The target was a DUF5615 domain-containing protein from Nitrospira sp.

Target sequence: MRARGIDAHNVYDLRQQGWSDAALLQSSAANGRVFVTHNIRDFMALHHTYLAQGRFHAGIVVTPMRPIGTLLTRLMTLHETTTVEEMSNTLRFL

Starting antibody Fv, numbered sequentially along each chain: VH: QVQLLESGGGLVQPGGSLRLSCAASGFTFDVYLISWVRQAPGKGLEWVSGILLYDDSTYYADSVKGRFTISRDNSKNTLYLQMNSLRAEDTAVYYCARLWYSLSPNDPTGYWGQGTLVTVSS VL: QSVLTQPPSASGTPGQRVTISCSGSSSIMGENFVSWYQQLPGTAPKLLIYKNNERPSGVPDRFSGSKSGTSASLAISGLQSEDEADYYCSAPGSDPFSSVFGGGTKLTVL

This is the structural model for those sequences.
Amino acid sequence: MRARGIDAHNVYDLRQQGWSDAALLQSSAANGRVFVTHNIRDFMALHHTYLAQGRFHAGIVVTPMRPIGTLLTRLMTLHETTTVEEMSNTLRFL
Amino acid sequence: QVQLLESGGGLVQPGGSLRLSCAASGFTFDVYLISWVRQAPGKGLEWVSGILLYDDSTYYADSVKGRFTISRDNSKNTLYLQMNSLRAEDTAVYYCARLWYSLSPNDPTGYWGQGTLVTVSS
Amino acid sequence: QSVLTQPPSASGTPGQRVTISCSGSSSIMGENFVSWYQQLPGTAPKLLIYKNNERPSGVPDRFSGSKSGTSASLAISGLQSEDEADYYCSAPGSDPFSSVFGGGTKLTVL
Repeated sequence: MRARGIDAHNVYDLRQQGWSDAALLQSSAANGRVFVTHNIRDFMALHHTYLAQGRFHAGIVVTPMRPIGTLLTRLMTLHETTTVEEMSNTLRFL
Repeated sequence: QVQLLESGGGLVQPGGSLRLSCAASGFTFDVYLISWVRQAPGKGLEWVSGILLYDDSTYYADSVKGRFTISRDNSKNTLYLQMNSLRAEDTAVYYCARLWYSLSPNDPTGYWGQGTLVTVSS
Repeated sequence: QSVLTQPPSASGTPGQRVTISCSGSSSIMGENFVSWYQQLPGTAPKLLIYKNNERPSGVPDRFSGSKSGTSASLAISGLQSEDEADYYCSAPGSDPFSSVFGGGTKLTVL
């Protein structure tokens, strides 16, 4: 099962190409994908900047390091209980 | 009903110290940035300091760096501003405020306490 | 030496429309939303406008905001005596977690 915006390999590959955090978020937004990250502080700063500037993102989920099964279960619950509109320009903690 | 309540203001001599408190309620005390903003008598608003409640990252205006320390008590919904080496120009009403945009565009912001007066005078 | 520049005063008579300007650098004002606060004498500031032109619940629609380039404007139509207050613009600072304020505009209702 693959939810939009939770492909950890894609984020890692872009990081290896020297992409900034802002470029990673913008790429996720362009694809309508929720961005999932363990980098809570930097993406809280980006989220604040985006809201202050009226820029769009499709949603940010920040989470501590968790076992992958637990993470996927919580992301599936979020996906089932939250609309695209509710996630737009929104930061959530898992 | 976000509430912010400042306390600890008073009269202090130059070079002295004072600690302000801000009691916060009505929101989750782990995700927001809370600021101290001051207003000298008859003057405008000046942002002084902020703390990101998630990781306790702190931020200061140049005018107070090295003299003021913002902190919080993890066991209480309370923030502090420790003010050292006080100068006459630090005389102001000090406000605790939540000015940072919230977790979503639909959460309101722009909450202020009623302020506490600090007077630095001989 | 406020990071954001406002006129120090403005005035009008009841029923008139007045505007208050706010300007700053392109990195602050060109890129960020602006908020406006009203401060009545002896009280804490109150949010009047956010996101350039949005009103929180309870703010009358005779208050409006706009922004173009590095300049923002607060307009008050149908001016009333209770609008006599100080008005501040605000935006995020160059540090993403700091805030900056204009120097304030004292509005007098004549």

All structures and binding effects were computational predictions, not measurements.

## Candidate 1: heavy W100H

The predicted affinity of heavy W100H came out even with the baseline, the best design so far. In CDR-H3, tryptophan had rested against target M44 and H48 and hydrogen-bonded to H48. The smaller histidine held no lasting contact, suggesting that these interactions were dispensable here. The baseline stayed.

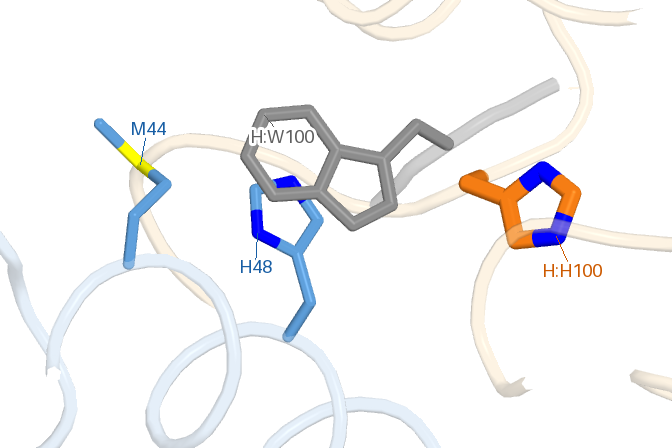
Heavy W100H near target M44 and H48, with the old side chain gray, the new one orange and target residues blue. Dashes in these pictures mark polar contacts in a single prediction; a bond that most other predictions lack is treated as absent in the text.

## Candidate 2: heavy P105T

Heavy P105T gave a weaker predicted binder than the baseline and was dropped. The CDR-H3 proline had touched target L51 and N89, while the variant could not be placed reliably. Proline restricts the backbone, so it may have helped shape the loop.

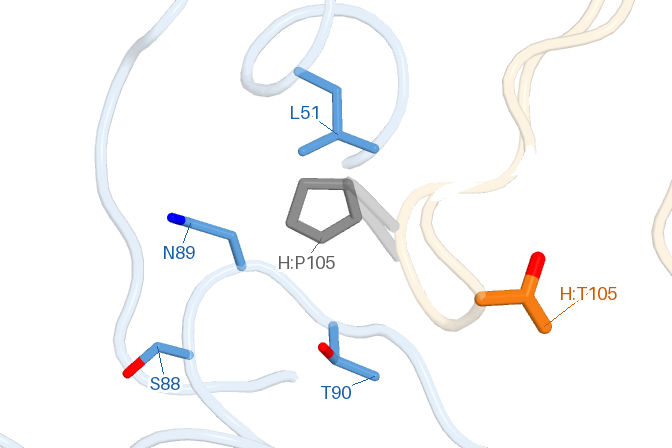
Heavy P105T, overlaid on the earlier pose, near target L51, S88, N89 and T90.

## Candidate 3: heavy Y54E

Against the baseline, heavy Y54E likely lost on binding, and it was discarded. The CDR-H2 tyrosine had covered target I40, M44 and F93; with glutamate, the pose was uncertain. A charged carboxylate probably suited this hydrophobic patch poorly.

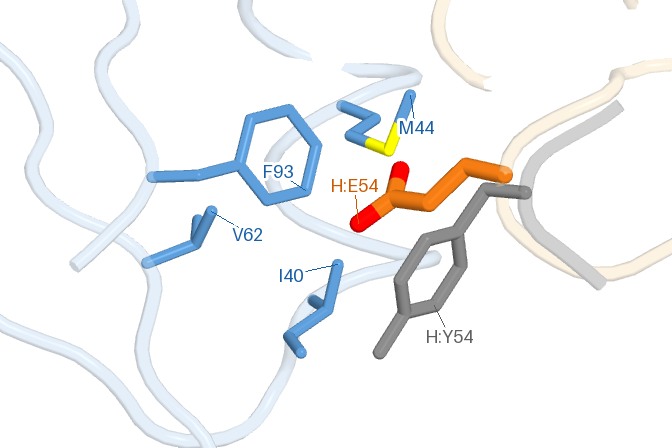
Heavy Y54E, overlaid on the earlier pose, near target I40, M44, V62 and F93.

## Candidate 4: heavy L103F

In modelled affinity, heavy L103F finished level with the baseline. Both CDR-H3 residues used their backbone to hydrogen-bond with target H47 and the backbone of L91, bonds that need no particular side chain. Heavy Y101 added a backbone hydrogen bond to target H48 without evident benefit. Leucine stayed.

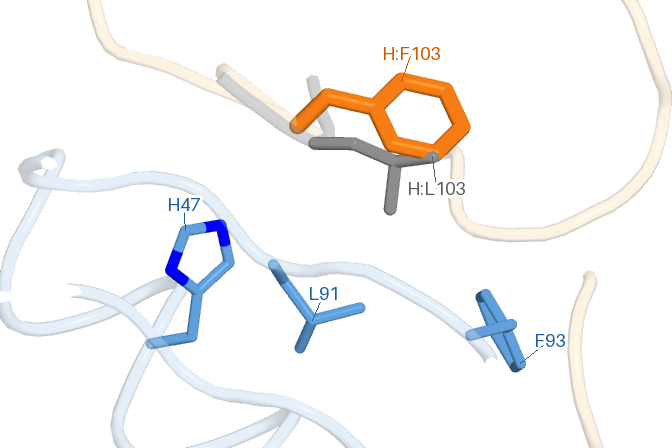
Heavy L103F near target H47, L91 and F93.

## Candidate 5: light N32Y + P96I

Light N32Y + P96I made a stronger predicted binder and became the baseline. In CDR-L1, asparagine had only grazed target A52 and Q53, whereas tyrosine lay against H48. In CDR-L3, isoleucine traded proline's backbone hydrogen bond to target H48 for contact with A45.

The pose shifted. Heavy Y54 left target M44 and hydrogen-bonded to the L94 backbone, heavy Y101 moved from target L51 to M44, and heavy S102 gained a backbone hydrogen bond to target H48. Heavy D55 lost its salt bridge with target R41. Better coverage of the helix may have outweighed the losses, but neither mutation could be credited alone.

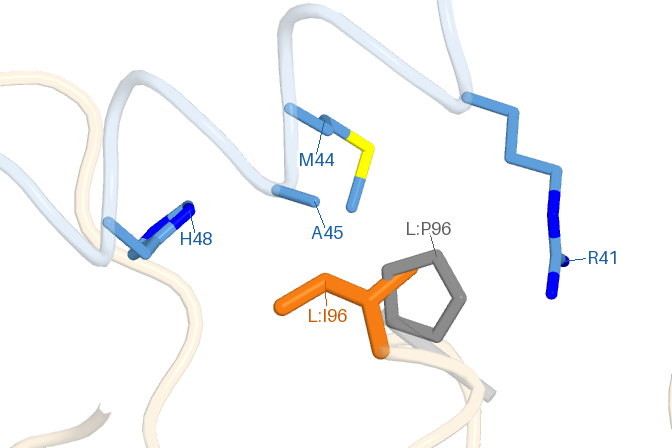
Light P96I, with the old binder overlaid on the new pose, near target R41, M44, A45 and H48.

## Candidate 6: light Y32F

Light Y32F was expected to lose heavily to the baseline on binding and was rejected. Tyrosine had leaned on target H48, but phenylalanine left the complex without a dependable pose. The missing hydroxyl apparently mattered, although no hydrogen bond to the target explained why.

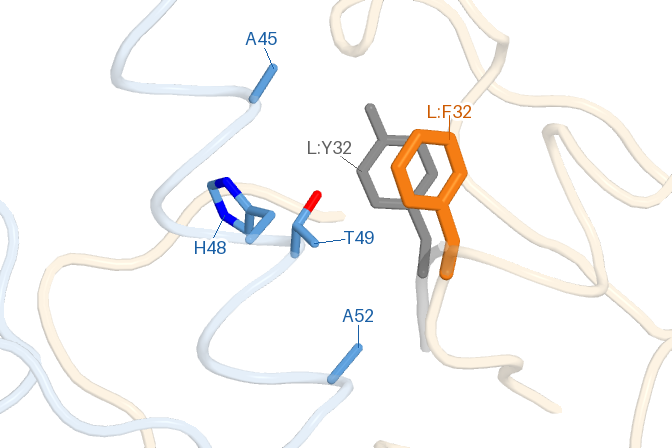
Light Y32F, overlaid on the earlier pose, near target A45, H48, T49 and A52.

## Candidate 7: heavy S102L

The computed affinity of heavy S102L came out ahead, making it the new baseline. This CDR-H3 position kept its backbone hydrogen bonds to target H47 and H48, and leucine also reached L51. The added hydrophobic contact plausibly outweighed heavy Y101 losing contact with target H48.

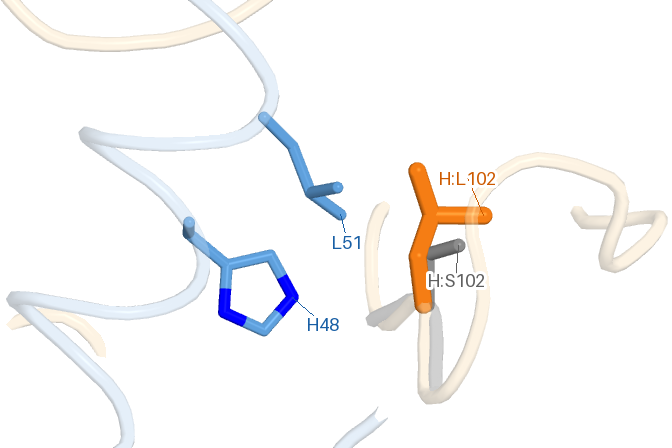
Heavy S102L near target H48 and L51.

## Candidate 8: light E31R

Light E31R gave a stronger predicted binder than the baseline and was carried forward. Both CDR-L1 residues hydrogen-bonded to target T49, and light F97 gained contact with target I40. The charge was reversed, but no new salt bridge appeared, so the contacts left the gain largely unexplained.

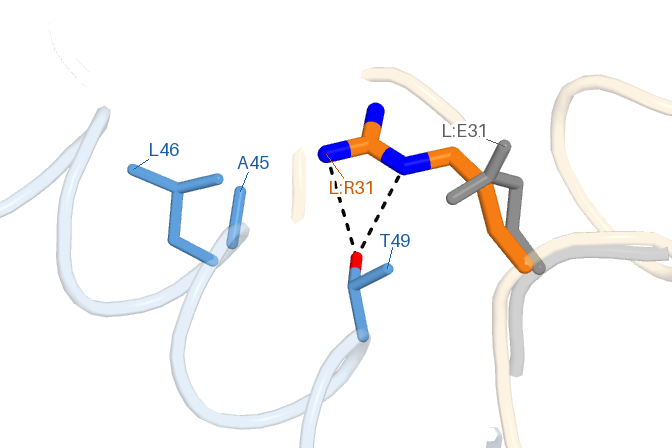
Light E31R near target A45, L46 and T49.

## Candidate 9: heavy L103F

Against the updated baseline, heavy L103F likely lost on binding by a wide margin, and leucine again stayed. By now, leucine also nestled against target L91 and F93. Phenylalanine kept the backbone bonds and the F93 contact but lost the packing with L91, while heavy L102 lost its hydrogen bond to target H48. A ring tolerated earlier seemed to fit poorly once the interface had rearranged.

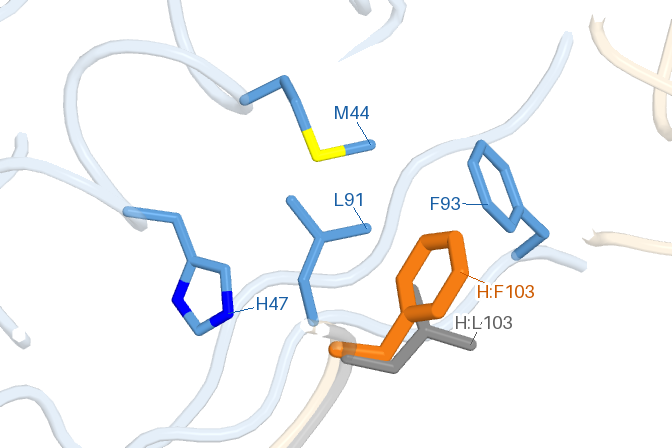
Heavy L103F near target M44, H47, L91 and F93.

## Candidate 10: heavy S104T

The predicted affinity of heavy S104T matched the baseline, which stayed. The CDR-H3 serine had sat against target T90, and threonine only brushed N89 and T90. Its extra methyl group apparently found nothing useful to cover.

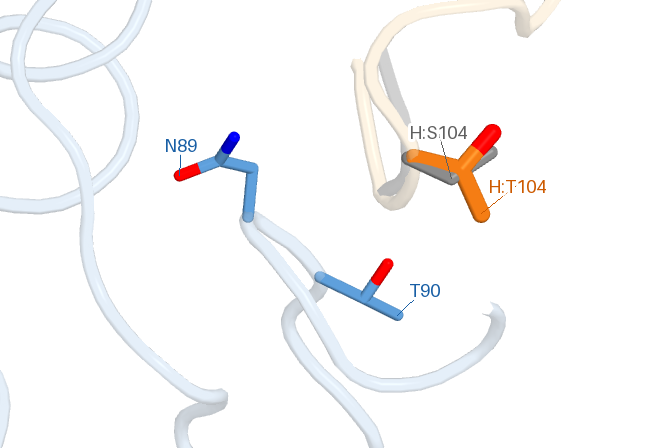
Heavy S104T near target N89 and T90.

## Candidate 11: heavy L102I + S104Y

Heavy L102I + S104Y produced a much weaker predicted binder than the baseline and was dropped. Isoleucine lost leucine's backbone bonds to target H47 and H48 and its contact with L51, merely skimming M44 and H48. Tyrosine gave up serine's contact with target T90. Heavy W100 and Y101 also came away from target H48 and M44, respectively. Branching beside the backbone at 102, bulk at 104, or both may have displaced CDR-H3.

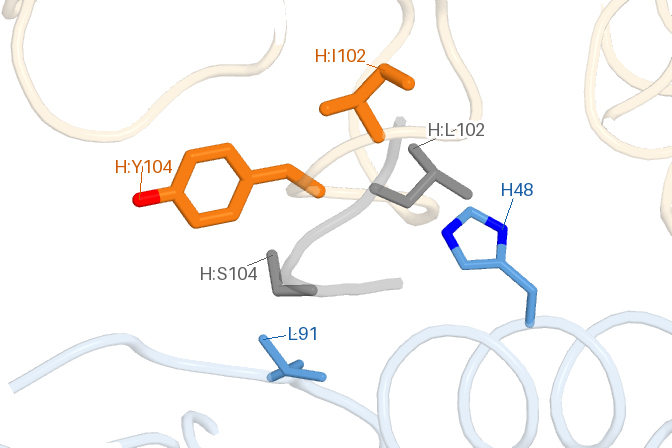
Heavy L102I + S104Y, with the old binder overlaid on the new pose, near target H48 and L91.

## Candidate 12: light R31K + I96P

Light R31K + I96P was expected to fall far behind the baseline on binding and was discarded. Lysine lost arginine's hydrogen bond to target T49 and only grazed A52 and Q53. The restored proline held none of isoleucine's contacts with target M44, A45 and H48. The pose moved, breaking the bonds from heavy Y54 to target L94 and heavy L102 to target H48. Either mutation could have been responsible.

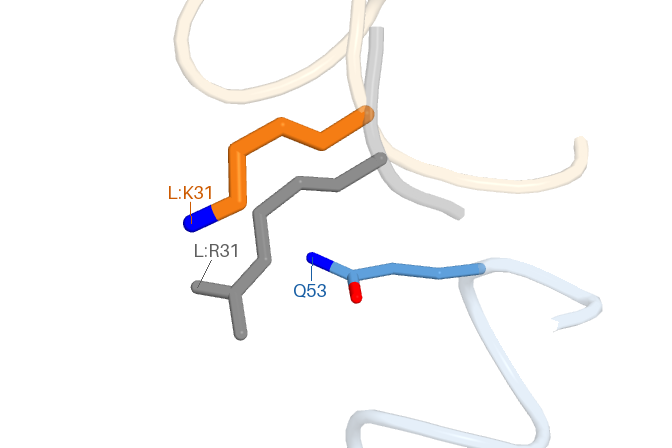
Light R31K, with the old binder overlaid on the new pose, near target Q53.

## Candidate 13: light F97V

The modelled affinity of light F97V came out even with the baseline. In CDR-L3, phenylalanine had touched target I40 and R41, while valine reached only R41. Heavy Y59 and light I96 also met target R41, perhaps compensating, although light I96 left target H48. Phenylalanine was retained.

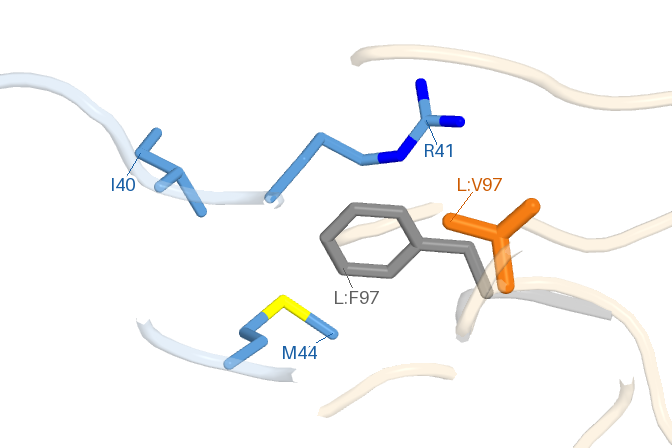
Light F97V near target I40, R41 and M44.

## Candidate 14: heavy D55G

Heavy D55G gave a weaker predicted binder than the baseline and was rejected. The CDR-H2 aspartate had only brushed target I40, and glycine made no stable contact. Yet the pose shifted: heavy V31 left target F93, and heavy Y54 exchanged target I40 and F93 for R74. Heavy L52 reached target P64 and F93 instead. Glycine's flexibility may have unsettled the loop.

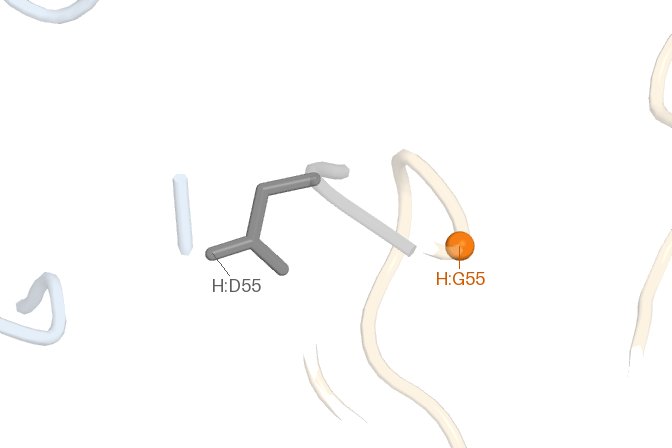
Heavy D55G, with the old binder overlaid on the new pose.

## Candidate 15: light D95M

Against the baseline, light D95M likely lost badly on binding, and it was dropped. The CDR-L3 aspartate had hydrogen-bonded through its backbone to target R41, whereas methionine held no lasting contact. The pose shifted, again breaking the bonds from heavy Y54 to target L94 and heavy L102 to target H48. Aspartate may have shaped the loop or complemented the nearby positive charge.

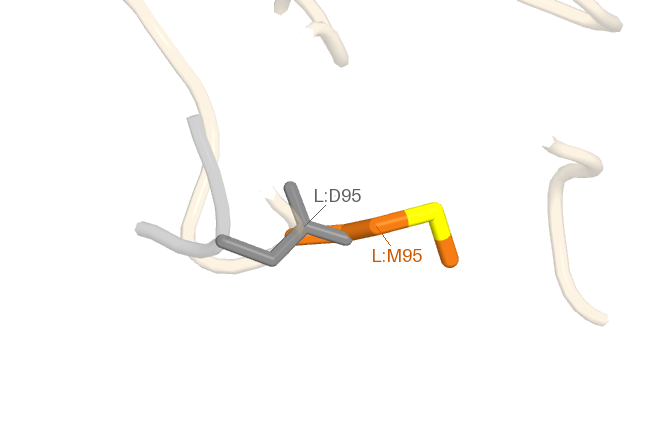
Light D95M, with the old binder overlaid on the new pose.

## What the predictions favored

The best design was candidate 8, carrying heavy S102L and light E31R + N32Y + P96I. Its predicted binding far exceeded that of the start, with moderate confidence in the interface.

Final sequence: VH: QVQLLESGGGLVQPGGSLRLSCAASGFTFDVYLISWVRQAPGKGLEWVSGILLYDDSTYYADSVKGRFTISRDNSKNTLYLQMNSLRAEDTAVYYCARLWYLLSPNDPTGYWGQGTLVTVSS VL: QSVLTQPPSASGTPGQRVTISCSGSSSIMGRYFVSWYQQLPGTAPKLLIYKNNERPSGVPDRFSGSKSGTSASLAISGLQSEDEADYYCSAPGSDIFSSVFGGGTKLTVL

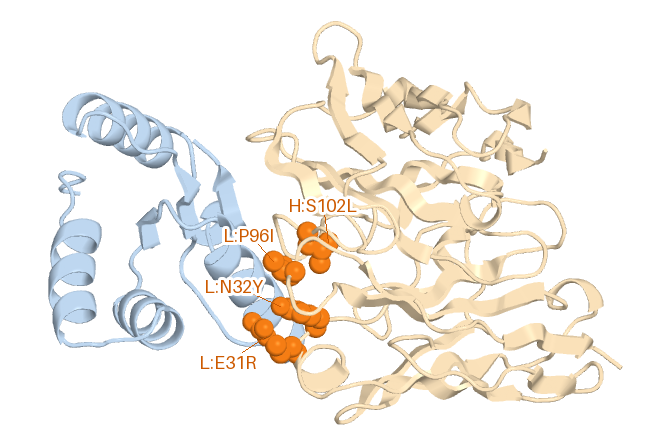
The final complex, with the target pale blue, the binder pale orange and the mutated side chains as orange spheres.

The predictions favored covering the target's helical face from I40 to A52, together with its L91–F93 strand. On the heavy chain, that meant tyrosine at 54 over target I40 and F93, leucine at 102 against target L51, and leucine at 103 against target L91 and F93. These leucines also supplied backbone hydrogen bonds, and the loop fared best with a small residue at 104 and proline at 105.

On the light chain, the predictions favored arginine at 31 beside target T49, tyrosine at 32 against target H48, and aspartate at 95 near target R41. Isoleucine at 96 covered target M44, A45 and H48, though it was never tested alone. Heavy 100 and light 97 each tolerated a smaller side chain.

The changes to avoid were a negative charge at heavy 54, glycine at heavy 55, methionine at light 95, loss of the light Y32 hydroxyl, and phenylalanine at heavy 103 in the rearranged interface.